Mutations in a minibinder against a DUF86 domain-containing protein

The target was a DUF86 domain-containing protein from Alteromonadales.

Target sequence: MSYADTKYVVLYQKNWTEALRTAKRLSSSLQRLASDFPISSASLVSADDDLQDKIDAFRVRFADLQDCIGHKLFRNLLKLEEETPISMVDVLNMMEKRSVLSSPQQWKLLREVRNAFSHDYPESEHERSEALNLAWQHADQLLVILVNLQHYVHSIGIELEGDINALIKA

Starting binder sequence: GDDDDDLSPDERAARERSAAQDELLLSLLDRVHARYRARNGGGPLSKADEMLAIVEAYIMHIGIPGLADDPSSVAHLAFLERRA

Co-folded model of the target and the binder:
Amino acid sequence: MSYADTKYVVLYQKNWTEALRTAKRLSSSLQRLASDFPISSASLVSADDDLQDKIDAFRVRFADLQDCIGHKLFRNLLKLEEETPISMVDVLNMMEKRSVLSSPQQWKLLREVRNAFSHDYPESEHERSEALNLAWQHADQLLVILVNLQHYVHSIGIELEGDINALIKA
Amino acid sequence: GDDDDDLSPDERAARERSAAQDELLLSLLDRVHARYRARNGGGPLSKADEMLAIVEAYIMHIGIPGLADDPSSVAHLAFLERRA
């Protein structure tokens, strides 16, 4: 293996370690919020500071993990495999081909959920609770994508620090 | 456009900082590798020397302010050191 190939493997391994840490944080948020979700608009309006902090952490961790997967893991995997995708659709098709995604639609749904947390808040508490409940419903899909990424990357002979399966089984 | 066009200014700045850190790591890897090659007469490094250069570059990278106490960086350094 050339130094050029090894250099990009080191970068991917760094990205993986970051993603795994973020996934652990997201999984912790899911566990800590299990008795509060699905959340009604009334419960959201009446939430104390502790619950609001947990909800805020969940939103940030969801967005951070999705960003790391889509912007770092997908793209840098393709870079170390010397692929030159020409669009996001091309990236998603290449992830489907590798069995990382079940379909491009899997990712597009997660992206829609992420976009519900735009820097502009929804206009009503009902819209806020709906966006949060969608994120709650689909958050484990981000973890499944990491499982599939780990499987694929191991199949091409790249070692990774940590094991996403241990995180999911806990 | 990008994957998510709905990034806040703070989120966009964070993504740019993260990309800059990755670019810095790649640059450090290149510079340390070149230094090891110069000490070795310009020829290819052994696998052992290549791993030592990688570990050294990573140590330099996490010495950048704001990275030294990051548990992800510490875990990744330990992983690399086990391979050296």

All structures and outcomes were computed rather than measured, with each effect judged by comparing predicted interfaces.

1. Leu25Ile + Glu50Met + Ser72Asp was predicted to be damaging relative to the starting binder, which remained the parent sequence. Asp72 gained a salt bridge to target Arg21 but lay near the like charge of target Glu18, while Ile25 barely reached target Lys14, against which leucine had packed. Repulsion and looser packing may have outweighed the new bridge.

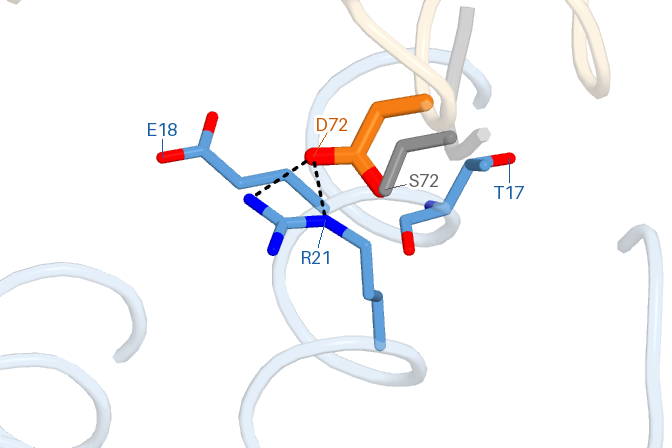
Ser72Asp beside target Thr17, Glu18 and Arg21, with the old side chain gray, the new one orange and target residues blue. Each close-up shows one of several predicted models, with close polar atoms joined by dashes; a bond that most other predictions lack is treated as absent in the text.

2. Ala19Asp + Tyr58Phe + Pro65Thr was predicted to be strongly advantageous and became the parent sequence. In helix 1, Asp19 formed a hydrogen bond to target His71 and a salt bridge to target Lys72, which alanine had only grazed. In helix 2, Phe58 packed against target Lys14 more fully than tyrosine had, while Thr65 made no lasting contact. This candidate could not separate their contributions.

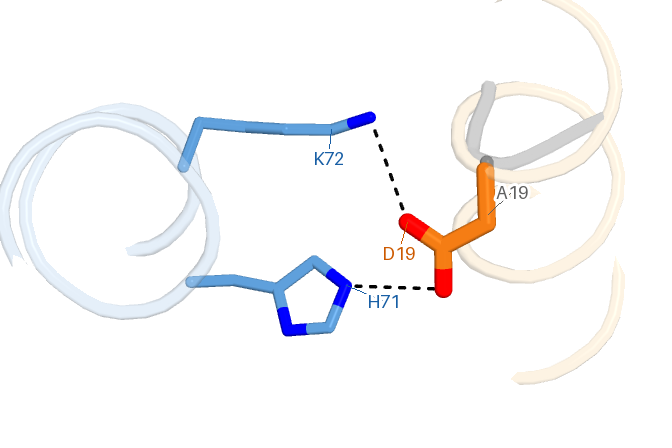
Ala19Asp with target His71 and Lys72.

3. Asp5Glu + Asp6Gly + His76Phe, predicted to be beneficial, was also carried forward. In helix 3, Phe76 kept histidine's contacts with target Gln13, Lys14 and Thr17 and added Val10, plausibly because a nonpolar ring suited the carbon-rich parts of those side chains. In the binder's N-terminal loop, Glu5 and Gly6 made backbone hydrogen bonds to target Arg111 and Arg114.

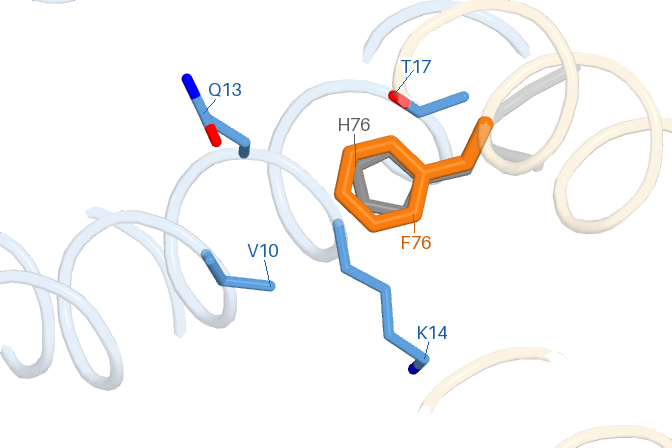
His76Phe among target Val10, Gln13, Lys14 and Thr17.

4. For Arg15Tyr + Leu25Tyr + Pro71Asp, the predicted effect was neutral, and the parent sequence stayed. Tyr15 replaced a salt bridge to target Asp67 with a hydrogen bond, Tyr25 reached target Val10, and Asp71 paired with target Arg21. Binder Asp22 lost its bridge to target Lys14, so gains and losses may have cancelled.

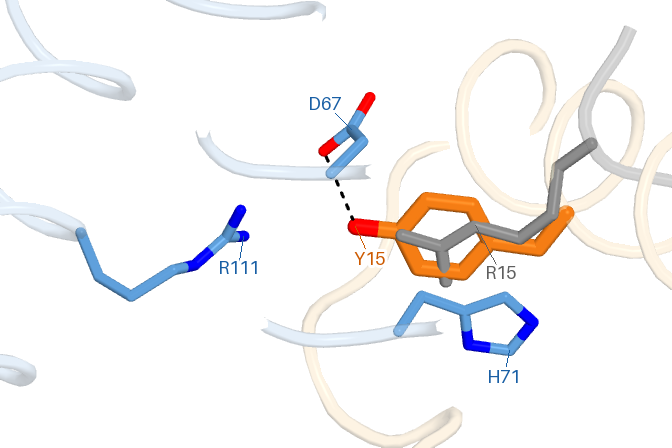
Arg15Tyr with target Asp67, His71 and Arg111.

5. Leu26Thr + Ser72Asn + Phe76Arg was predicted to be severely deleterious. Leu26 had rested against target Lys7, Tyr8 and Leu11, but threonine reached only Lys7. Arg76 retained only target Gln13, and Asn72 touched target Arg21 instead of Glu18. Loss of nonpolar packing on two helices was a likely cause.

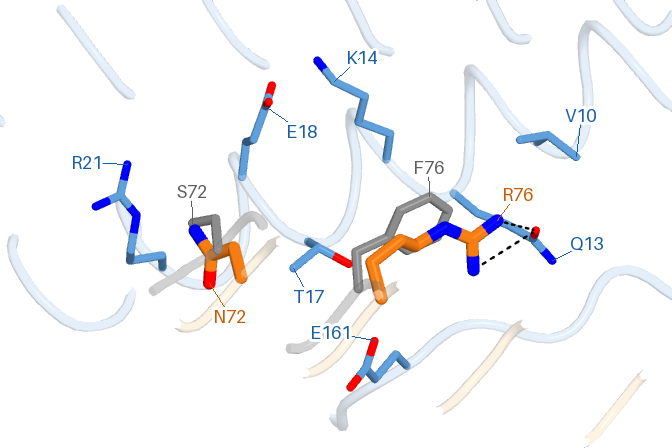
Phe76Arg and Ser72Asn near target Val10, Gln13, Lys14, Thr17, Glu18 and Arg21.

6. His33Asn + Phe76Asp + Phe79Gly was highly damaging in the prediction. Asn33 still touched target Tyr3, but positions 76 and 79 lost all steady contact, including Phe79's packing against target Gln13, Glu159, Leu160 and Glu161. Removing both rings probably left helix 3 poorly anchored.

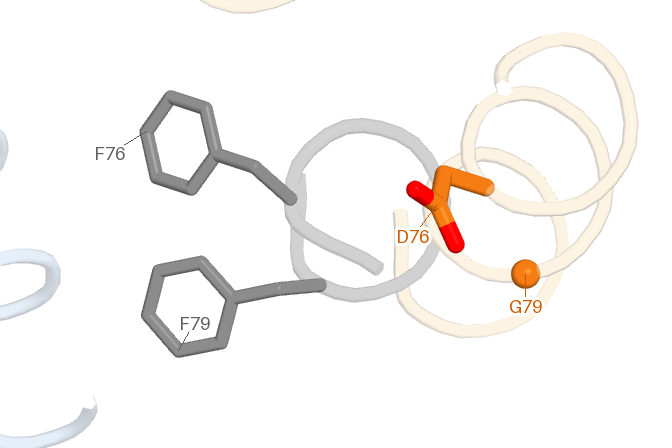
Phe76Asp and Phe79Gly, with the old binder laid onto the new pose and no target residue near enough to draw.

7. Asp3Arg + Arg15His + Ser18Pro was predicted to be tolerated but was not kept. The pose shifted, and all three positions disengaged, giving up salt bridges to target Arg75 and Asp67 and hydrogen bonds to target His71 and Lys72. The contacts did not explain why this cost so little.

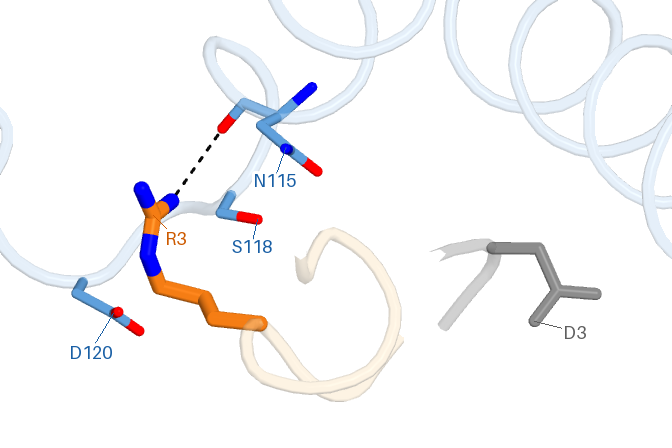
Asp3Arg with target Asn115, Ser118 and Asp120, the old binder overlaid on the new pose.

8. Asp3Gln + His33Phe + Arg83His had a neutral predicted effect, leaving the parent sequence in place. Gln3 lost the salt bridge to target Arg75 but hydrogen-bonded to target Trp107. Phe33 added target Thr6 to its Tyr3 contact, and His83 held target Glu159 by a hydrogen bond instead of a salt bridge. Both charge pairs appeared replaceable.

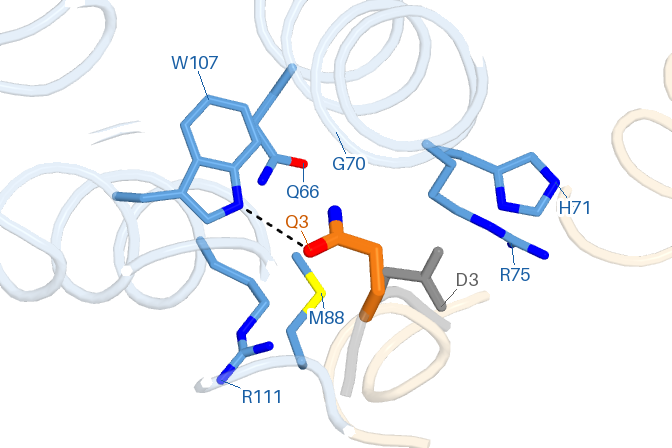
Asp3Gln near target Gly70, His71, Arg75, Met88, Trp107 and Arg111.

9. Asp19Ser + Leu26Val + Phe58Lys was predicted to be strongly deleterious. Ser19 lost the bridge to target Lys72, and the shorter Val26 missed target Leu11. Lys58 no longer packed against target Lys14, perhaps through charge repulsion, and binder Phe76 lost target Val10 and Gln13. The disruption thus spread beyond the mutated positions.

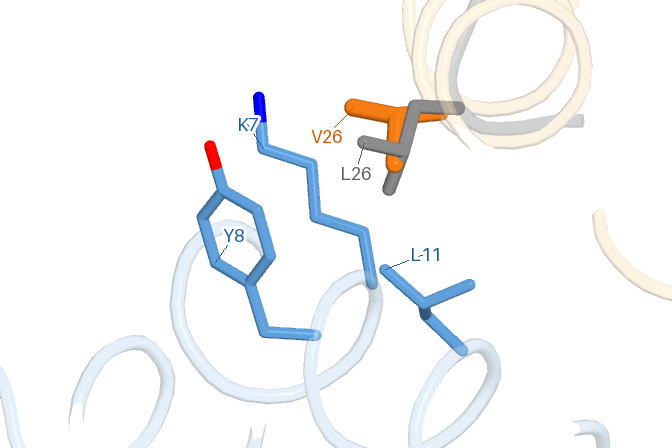
Leu26Val with target Lys7, Tyr8 and Leu11.

10. The candidate Leu7Tyr + Phe58Met + Arg82Met was predicted to be neutral and was set aside. Tyr7 packed against target Asp67 and Arg114, which leucine had barely reached, and hydrogen-bonded to Asp67. Met58 preserved the packing against target Lys14, suggesting that a nonpolar chain could stand in for the ring. Binder position 82 stayed unengaged.

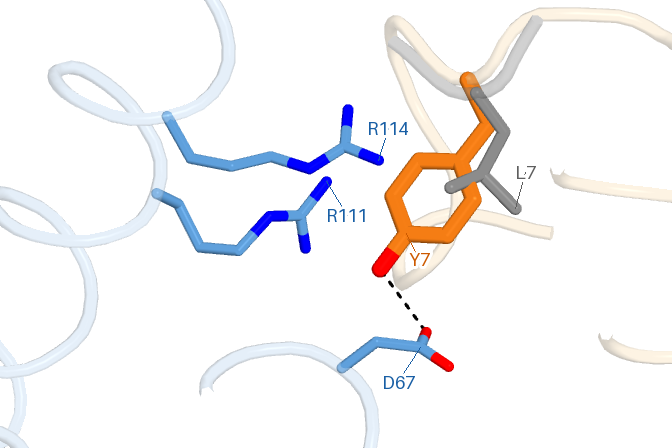
Leu7Tyr beside target Asp67, Arg111 and Arg114.

11. Glu5Asp + Gly6Asp + Asp19Ala was predicted to be tolerated, though it was not adopted. Restoring these starting residues removed backbone hydrogen bonds to target Arg111 and Arg114, along with Asp19's bonds to target His71 and Lys72. By inference, the earlier gains owed more to the remaining mutations, of which Tyr58Phe and His76Phe touched the target.

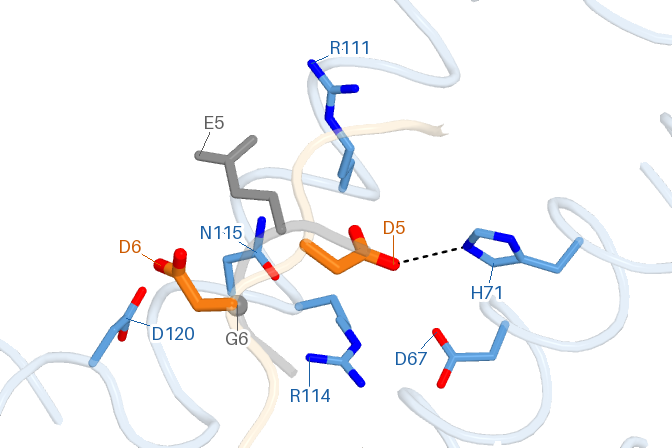
Gly6Asp and Glu5Asp near target Arg111, Arg114, Asn115 and Asp120.

12. With Asp4Glu + Phe76Tyr + Arg82Asn, the prediction was neutral and the parent sequence was retained. Tyr76 kept all of phenylalanine's packing and added hydrogen bonds to target Gln13 and the backbone of target Val10. The other mutated residues made no steady contact, so the ring seemed to matter more than the extra bonds.

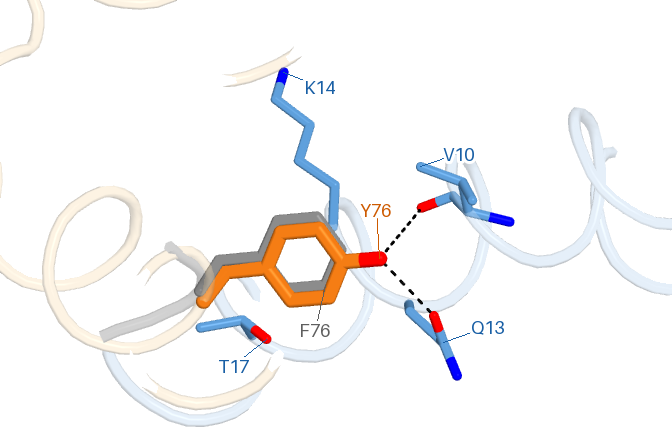
Phe76Tyr among target Val10, Gln13, Lys14 and Thr17.

13. Asp3Gly + Arg15Gly + Pro71Asn was predicted to be deleterious. The glycines gave up salt bridges to target Arg75 and Asp67, and Asn71 only brushed target Arg21. Candidate 7 had lost the same bridges without penalty, so the cause may have lain elsewhere, perhaps in glycine loosening helix 1 or in the weaker contact at binder position 71.

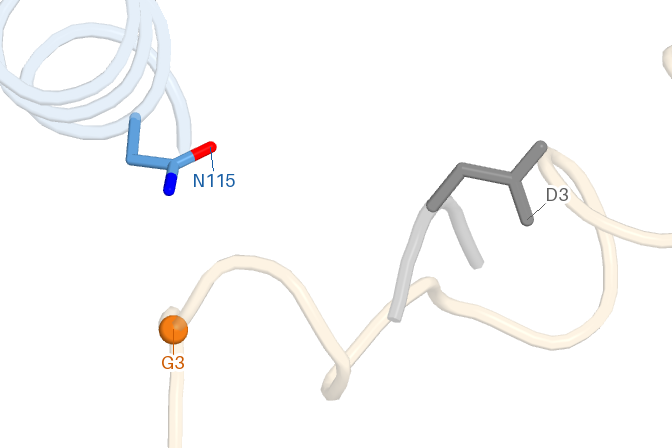
Asp3Gly with target Asn115, the old binder superimposed on the new pose.

14. Gly6Asp + Asp19Glu + Arg83Gln, predicted to be tolerated, did not replace the parent sequence. Asp6 hydrogen-bonded to target His119 instead of Arg114. Glu19 kept target His71 but lost the bridge to target Lys72, while Gln83 traded its bridge to target Glu159 for a hydrogen bond. These charge pairs again looked dispensable.

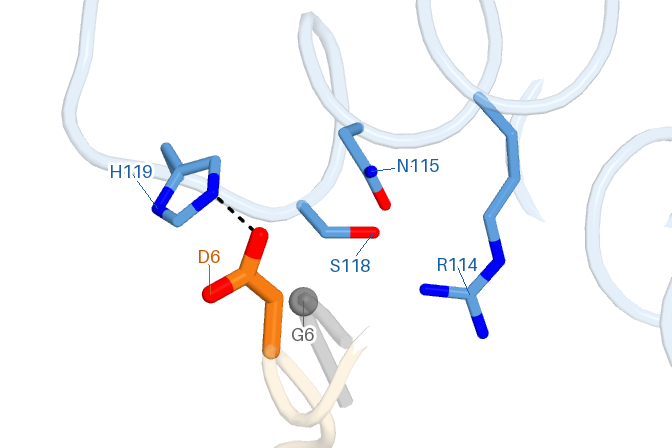
Gly6Asp beside target Arg114, Asn115, Ser118 and His119.

15. Asp22Glu + Leu26Asp + Leu29Ala was predicted to be severely damaging. Glu22 exchanged salt bridges to target Lys14 and Lys72 for hydrogen bonds to target Asn15 and Asn76. Asp26 paired with target Lys7 but left Tyr8 and Leu11, and Ala29 lost target Val10. The new polar contacts apparently could not make up for helix 1's lost packing and bridges.

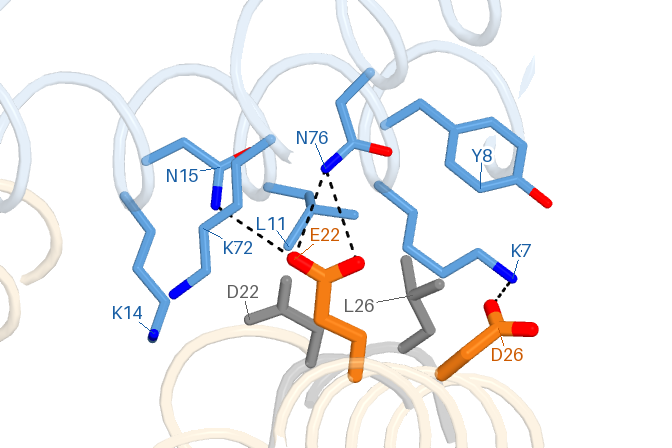
Asp22Glu and Leu26Asp with target Lys7, Tyr8, Leu11, Lys14, Asn15, Lys72 and Asn76.

16. Leu7Trp + Phe76Glu + Arg82Lys had a strongly deleterious predicted effect. Trp7 packed against target Asp67 and Arg114, although the binder's loop lost hydrogen bonds elsewhere, and Lys82 stayed unengaged. Glu76 hydrogen-bonded to target Thr17 but lost target Val10. A charged side chain was probably a poor substitute for the ring, even with most neighbours still in reach.

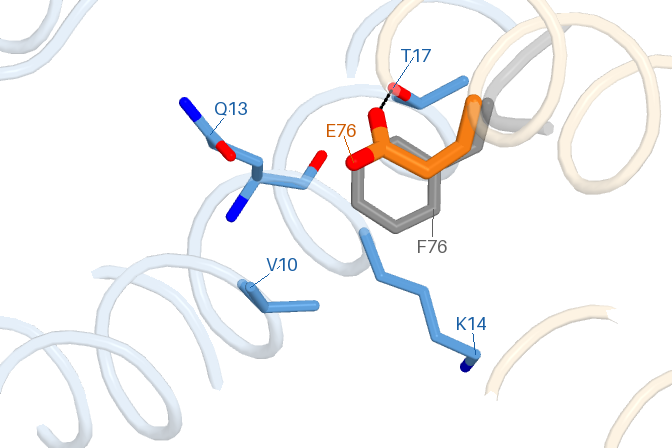
Phe76Glu among target Val10, Gln13, Lys14 and Thr17.

17. Asp3Glu + Leu7Tyr + Glu50Leu was predicted to be neutral and was not kept. Glu3 preserved aspartate's polar contacts, Tyr7 hydrogen-bonded to target Asp67 and Arg111, and Leu50 packed against target Thr6, which glutamate had only grazed. As in candidate 10, additional contacts brought no predicted gain.

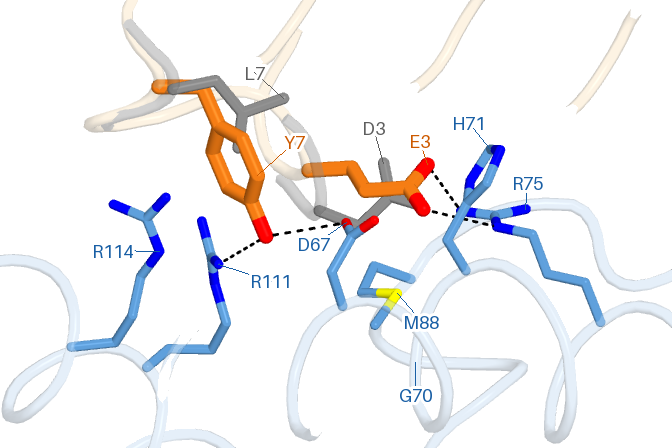
Asp3Glu and Leu7Tyr near target Asp67, His71, Arg75, Arg111 and Arg114.

The best design overall was candidate 3, carrying Asp5Glu + Asp6Gly + Ala19Asp + Tyr58Phe + Pro65Thr + His76Phe. Together these were predicted to be strongly advantageous over the start, with a confidently modelled interface.

Final binder sequence: GDDDEGLSPDERAARERSDAQDELLLSLLDRVHARYRARNGGGPLSKADEMLAIVEAFIMHIGITGLADDPSSVAFLAFLERRA

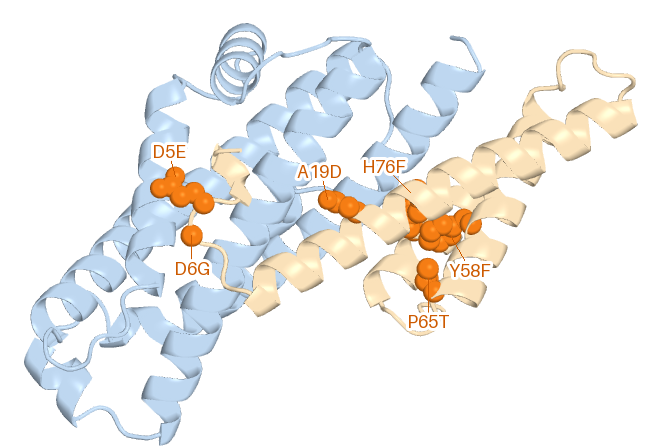
The final complex, with the target pale blue, the binder pale orange and side chains that differ from the start as orange spheres.

The predictions favored nonpolar packing along the target's helical surface from Lys7 to Thr17. On the binder, that meant an aromatic ring at 76, either phenylalanine or tyrosine, leucine at 26, and phenylalanine or methionine at 58. Binder Asp22, Leu29 and Phe79 also seemed worth keeping, although each was changed only alongside other suspect mutations. The binder's N-terminal loop and positions 19, 82 and 83 accepted varied side chains.

The predictions disfavored candidates with charge at binder positions 58 or 76, smaller or polar residues at 26 and, less clearly, glycine at 15 or aspartate at 72. They favored preserving the central packing over trading it for new salt bridges or hydrogen bonds.